Substitutions in a minibinder against a Saccharothrix DUF4189 protein

The target is a DUF4189 domain-containing protein from Saccharothrix.

Target sequence: MELVVGEGVGRIRTSGASGPNIFELTIASSGARIDASSLQCVDAEVAVCLVRGEVRGEVLGEVLVRRSGAWSRAQVPYLASGAYLALQDVNKDTVADVVAVQRACQAGADCSRWFAQVFSLTGGGGELGCTPVVRSAESLPGWPTVTPDPSDLRQCGA

Starting minibinder sequence: NLKKIRFVTFYYKNGKLKIKKFDVLAPLGELEKLRKKYEEEVKELIKDDPKAKDKPIFTQYSVQ

Predicted structure:
Amino acid sequence: MELVVGEGVGRIRTSGASGPNIFELTIASSGARIDASSLQCVDAEVAVCLVRGEVRGEVLGEVLVRRSGAWSRAQVPYLASGAYLALQDVNKDTVADVVAVQRACQAGADCSRWFAQVFSLTGGGGELGCTPVVRSAESLPGWPTVTPDPSDLRQCGA
Amino acid sequence: NLKKIRFVTFYYKNGKLKIKKFDVLAPLGELEKLRKKYEEEVKELIKDDPKAKDKPIFTQYSVQ
Repeated sequence: MELVVGEGVGRIRTSGASGPNIFELTIASSGARIDASSLQCVDAEVAVCLVRGEVRGEVLGEVLVRRSGAWSRAQVPYLASGAYLALQDVNKDTVADVVAVQRACQAGADCSRWFAQVFSLTGGGGELGCTPVVRSAESLPGWPTVTPDPSDLRQCGA
Repeated sequence: NLKKIRFVTFYYKNGKLKIKKFDVLAPLGELEKLRKKYEEEVKELIKDDPKAKDKPIFTQYSVQ
């Protein structure tokens, strides 16, 4: 897996049993800044790569998944308003999940609250849940790496 | 019970990925209705863009 970046255009070159594929990175067209550190891959039975880039203090993410030797783009990009996106197998199903840190805002007020929202990449990309809202990013599970335990997750907004 | 919900709807315009945010105070039972409403609002923004015809529209939400 190789990330190729140039002049507002990003590409990712994959390899596998089906041969190499070139994927145009769609988040770059939204102004996301992409560099060599933007790529995170988890190599497992189902391989997952996340490409992430900062835009206006938030992070956009785009996911590629390899199943049966073939890479495809997950249909859904991700936005993390708390500027943290990463891959982790939170539900222990051996397929990496997407951890997105979000800011929680009071109406017309400071957005000084935080939670992690977790999305599965299996079964149509459903939401696994959210951590409790905290008043400091440092209180998120596993900070400075956000690593929720499944028991930390509840229905978002509950 | 009313919750503060942020919807983030992704769409394509002129071949570029765009994002529109909707903040609403609503009960959780209204999530699917609101998702459909906001996706229709986005469809109106791109109704005259032939490049957007075959591109997906989808929504991420977070309850705050």

All structures and binding changes are computational predictions, not laboratory measurements.

The first mutant carries F58P in strand 3 of the starting design, which is the current lead. That design has no reliable placement on the target, so F58 has no assignable contacts. Variant F58P is predicted to behave as a binder about equivalent to the lead and is not kept. It also lacks a reliable placement, so contacts cannot explain the result.

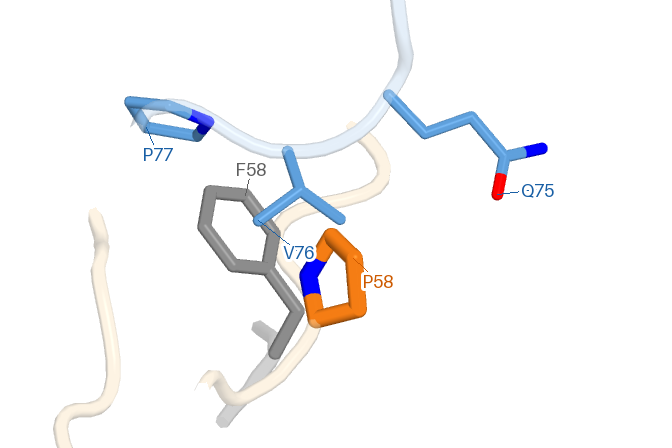
F58P with target Q75, V76 and P77, showing the old side chain in gray, the new one in orange and target residues in blue. Throughout, dashed lines are the polar contacts of just the one model drawn; the description keeps to bonds found in a majority of the models.

K18Q+Q60M removes a positive charge from strand 2 and replaces an amide with a hydrophobic side chain in strand 3. Neither original residue has defined contacts. The pair is likely detrimental to predicted binding relative to the current lead. The mutant remains unplaced, and the effects of the two substitutions cannot be separated.

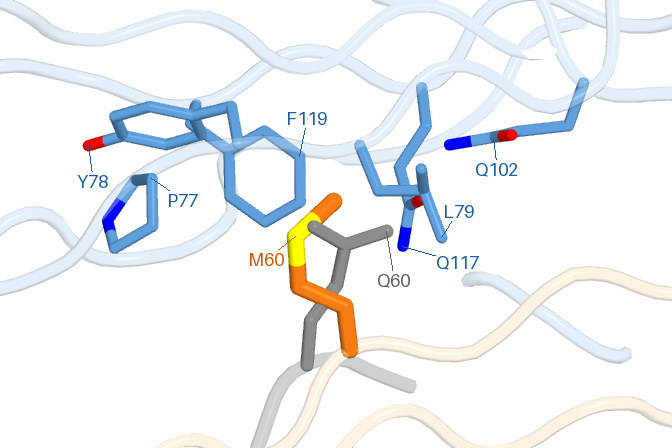
Q60M with target P77, Y78, L79, Q102, Q117 and F119.

L17Y exchanges a strand 2 leucine, also without assigned partners, for a larger aromatic residue. It leaves the modelled hold on the target looser than that of the current lead. No dependable bound structure emerges to show why.

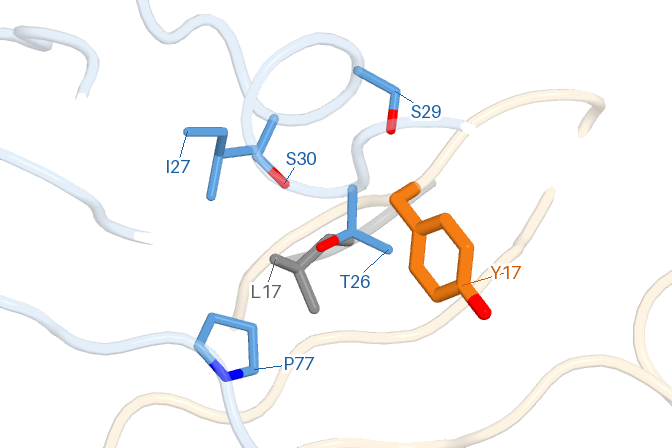
L17Y with target T26, I27, S29, S30 and P77.

K4W replaces a strand 1 lysine whose contacts are likewise undefined. If K4W is engineered into this binder, the target is expected to find it a tighter partner, and the mutant becomes the current lead. The binder now adopts a defined position, with W4 against target A107. The broad indole ring plausibly offers this small nonpolar loop residue a better packing surface than a flexible, charged lysine does.

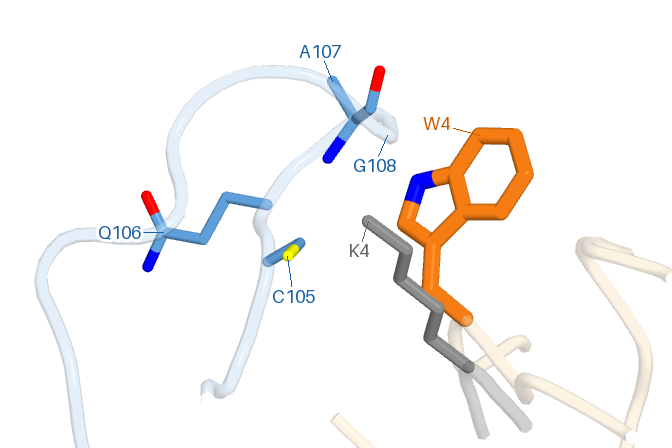
K4W with target C105, Q106, A107 and G108.

L17Y+Q64N alters two parts of that interface. Binder L17 lies against target T26, I27 and P77, and its backbone hydrogen bonds to target S29 and S30. The binder's terminal Q64 hydrogen bonds to the backbone of target R103 and contacts target A104 and C105. The binder with L17Y+Q64N is predicted to underperform the current lead, and its placement becomes uncertain. Since L17Y is also unfavorable alone, tyrosine may fit the leucine site poorly, although the shorter reach of N64 could contribute.

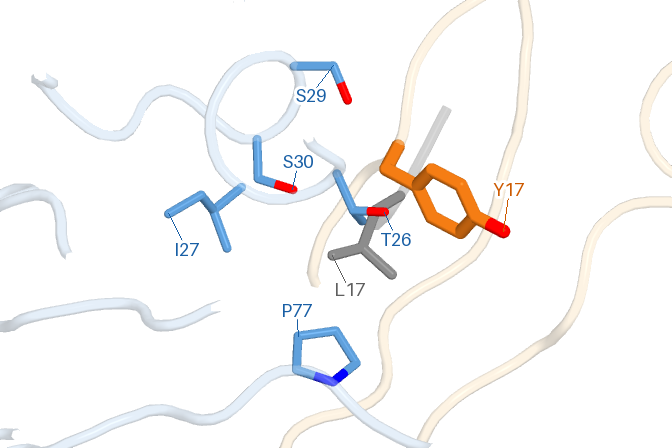
L17Y, from L17Y+Q64N, with target T26, I27, S29, S30 and P77.

F58Y+Q64E adds a hydroxyl to binder F58, which rests on target Q75 and V76, and puts a negative charge on the side chain beside target R103, A104 and C105. The binder bearing both outperforms the current lead in the prediction and replaces it. Y58 only grazes target V76 and P77, while E64 retains contact with target A104 and forms a salt bridge with target R113. That charge pairing is a plausible source of the gain, but neither substitution is tested alone.

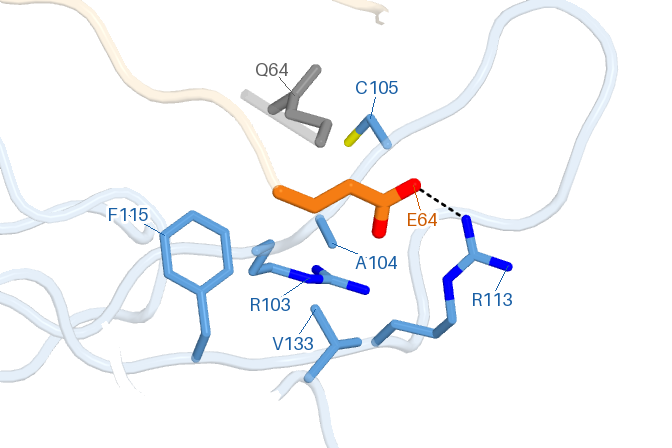
Q64E with target R103, A104, C105, R113, F115 and V133.

W4Q+F10I replaces two aromatic residues in strand 1. W4 contacts target Q106 and A107, and F10 sits against target L60, P77 and Y78. Variant W4Q+F10I is predicted to behave as a severely compromised binder compared with the current lead. It has no dependable bound position, possibly because a polar amide and a smaller branched side chain cannot reproduce the packing of the two rings. Either loss could dominate.

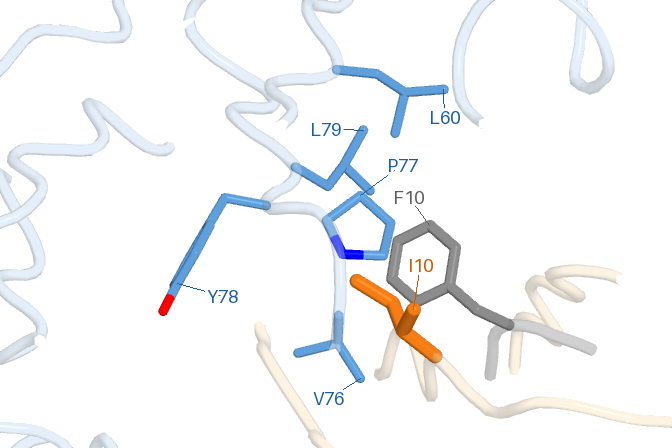
F10I with target L60, V76, P77, Y78 and L79.

R6P+D23E changes a strand 1 arginine that lightly brushes target S81 and C105, and a strand 2 aspartate with no persistent target contact. The pair is likely beneficial for predicted binding relative to the current lead and is carried forward. Neither new residue touches the target consistently, but binder V63 gains a backbone-to-backbone hydrogen bond with target G157. The benefit therefore appears indirect. Proline may restrict the backbone in a useful way, though its contribution is not isolated.

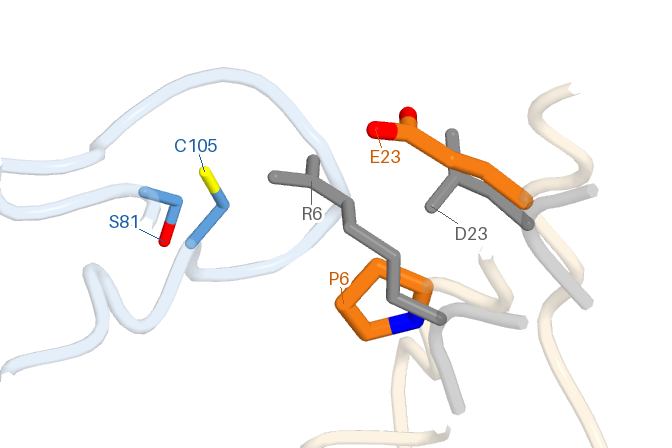
R6P+D23E with target S81 and C105.

L17K introduces a positive charge where the binder's leucine meets target T26, I27 and P77 and makes backbone hydrogen bonds to target S29 and S30. It leaves the computed hold on the target far looser than that of the current lead, and the binder can no longer be placed reliably. Burying a charge against this largely nonpolar patch is probably costly. Together with L17Y, the result suggests a preference for a moderately sized hydrophobic side chain without a polar tip.

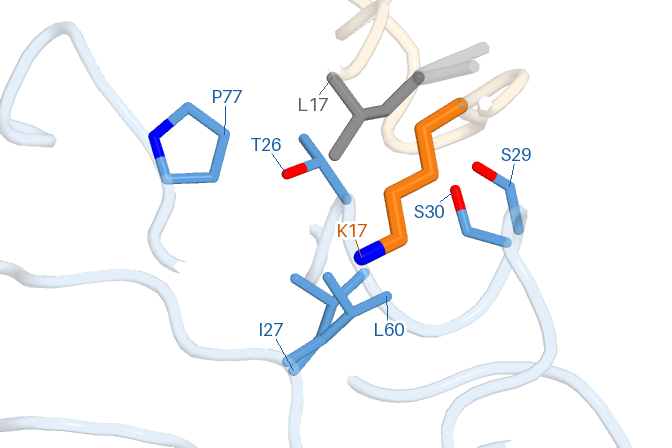
L17K laid onto the earlier design's pose, with target T26, I27, S29, S30, L60 and P77.

F10M+Y12L removes the ring that meets target L60, P77 and Y78, along with a neighboring strand 1 ring that just reaches target T26. If both substitutions are engineered into the current lead, the target is expected to find it a much looser partner. The new contacts are undefined. As with isoleucine, methionine at position 10 may be a poor substitute for a flat, rigid ring, but both mutants carry a second change.

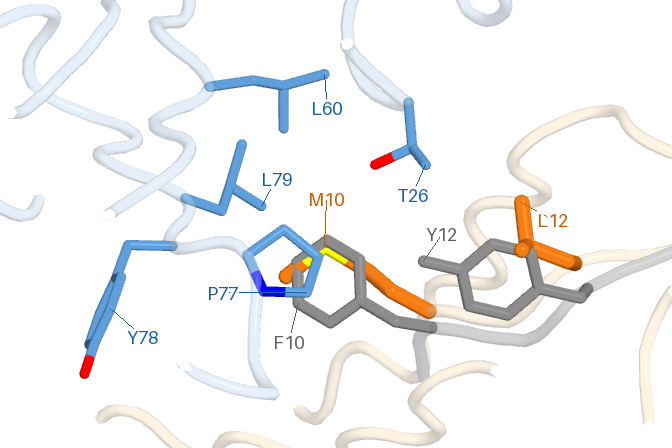
F10M+Y12L with target T26, L60, P77, Y78 and L79.

V8L+Y12F enlarges the strand 1 valine that touches target L79 and removes the hydroxyl from the tyrosine near target T26. The binder with this pair is predicted to fall far short of the current lead. Although both substitutions are conservative, the defined binding position is lost. Leucine may crowd target L79 or support the strand less well than β-branched valine, or the Y12 hydroxyl may matter more than the light contact implies.

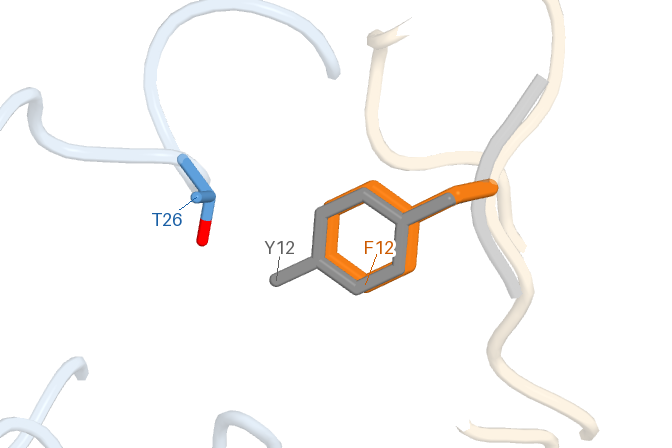
Y12F with target T26.

S62M lengthens a residue in the binder's terminal loop that lies against target Q102. The binder bearing S62M underperforms the current lead in the prediction. M62 reaches target L79 as well as Q102, and binder Y12 settles against target T26, but the backbone hydrogen bond between binder V63 and target G157 disappears. The bulkier side chain may displace the tail, at a cost that the added packing does not repay.

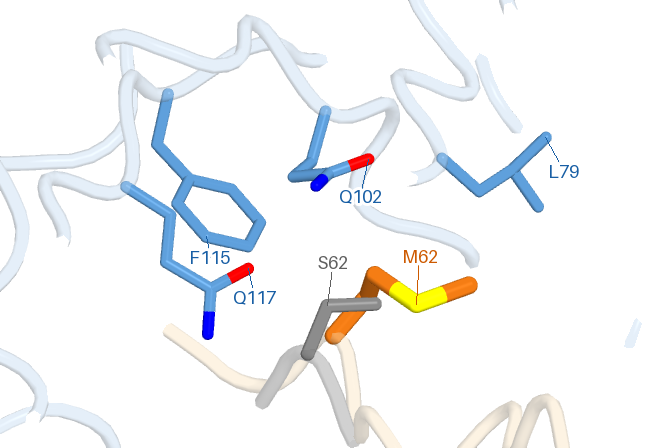
S62M with target L79, Q102, F115 and Q117.

Y58R+S62N replaces the strand 3 tyrosine, now resting on target V76, and the serine beside target Q102. Variant Y58R+S62N is predicted to behave as a much weaker binder than the current lead, and it has no reliable placement. A charged arginine may suit the nonpolar valine poorly, and asparagine, like methionine, may be too large for position 62. The two explanations cannot be distinguished.

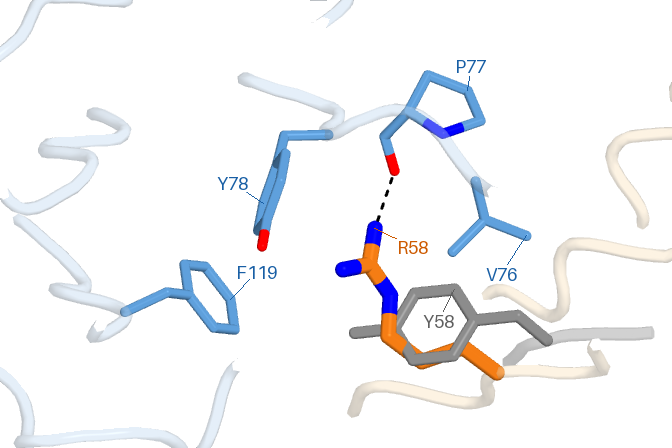
Y58R with target V76, P77, Y78 and F119.

Y61I changes a strand 3 residue whose backbone hydrogen bonds to target Q117. It is likely beneficial for predicted binding relative to the current lead and is retained. I61 preserves that bond, while binder S62 gains hydrogen bonds to target Q102 and Q117 and binder W4 gains contact with target C105. Isoleucine favors β-strand geometry, so it may help position its neighbors without its side chain engaging the target.

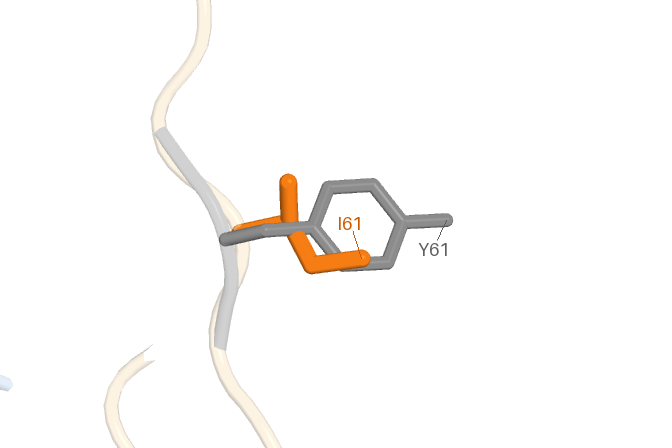
Y61I, with no target residue close enough to be drawn.

F10Y adds a hydroxyl to the binder ring that contacts target L60, P77 and Y78. It leaves the modelled hold on the target much looser than that of the current lead. Y10 still touches target P77 and hydrogen bonds to the backbone of target L79, but it loses target L60 and Y78, and the binder shifts. Satisfying the hydroxyl apparently draws the ring out of its hydrophobic seat, a loss that the new hydrogen bond does not offset.

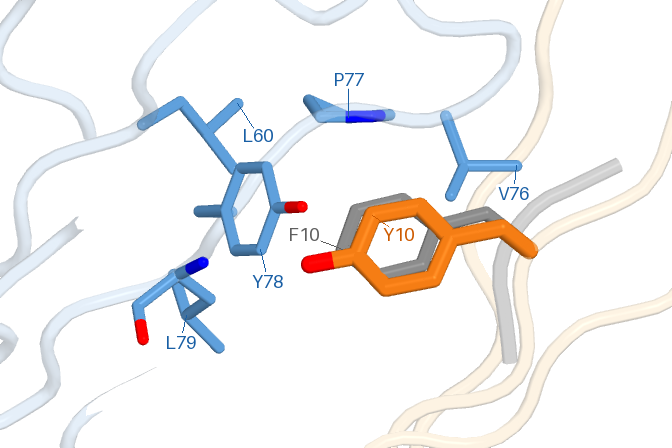
F10Y with target L60, V76, P77, Y78 and L79.

I61Q places a flexible polar side chain on the binder residue whose backbone bonds to target Q117. If I61Q is engineered into the current lead, the target is expected to find it a far looser partner. The backbone bond persists, so the contacts do not explain the loss. The predicted order of isoleucine, then tyrosine, then glutamine is consistent with a need for a hydrophobic, strand-favoring residue that supports the binder's own fold.

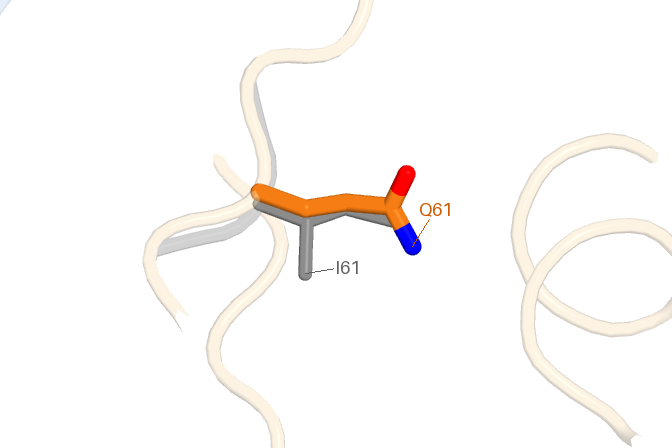
I61Q, with no target residue near enough to be shown.

The best design overall carries K4W+R6P+D23E+F58Y+Y61I+Q64E. It has a confidently modelled interface and is predicted to bind far better than the starting design.

Final sequence: NLKWIPFVTFYYKNGKLKIKKFEVLAPLGELEKLRKKYEEEVKELIKDDPKAKDKPIYTQISVE

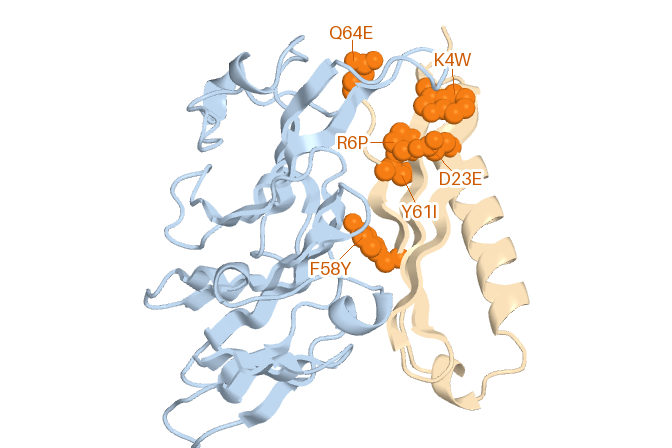
The whole final complex, with the target in pale blue, the binder in pale orange and side chains that differ from the start as orange spheres.

For this target, the predictions favor a binder sheet with closely fitted hydrophobic side chains. The clearest preferences are phenylalanine at position 10 against target L60, P77 and Y78, leucine at 17 against target T26, I27 and P77, and tryptophan at 4 against target C105, A107 and G108. Support for binder V8 on target L79, binder Y12 on target T26 and binder Y58 on target V76 comes only from paired substitutions. The final model also includes a salt bridge from binder K21 to target E58 and a hydrogen bond from binder Q60 to the backbone of target L79, neither tested alone.

Near the binder's C terminus, the predictions favor a β-branched hydrophobic residue at 61, a small hydrogen-bonding residue at 62 for target Q102 and Q117, and probably an acidic residue at 64 for target R113, with the backbone of positions 63 and 64 bonded to target G157. They disfavor a hydroxyl on the ring at 10, lysine or tyrosine at 17, glutamine at 61 and added bulk at 62. A new contact is not expected to help when it comes at the expense of the central packing or the tail's backbone pairing.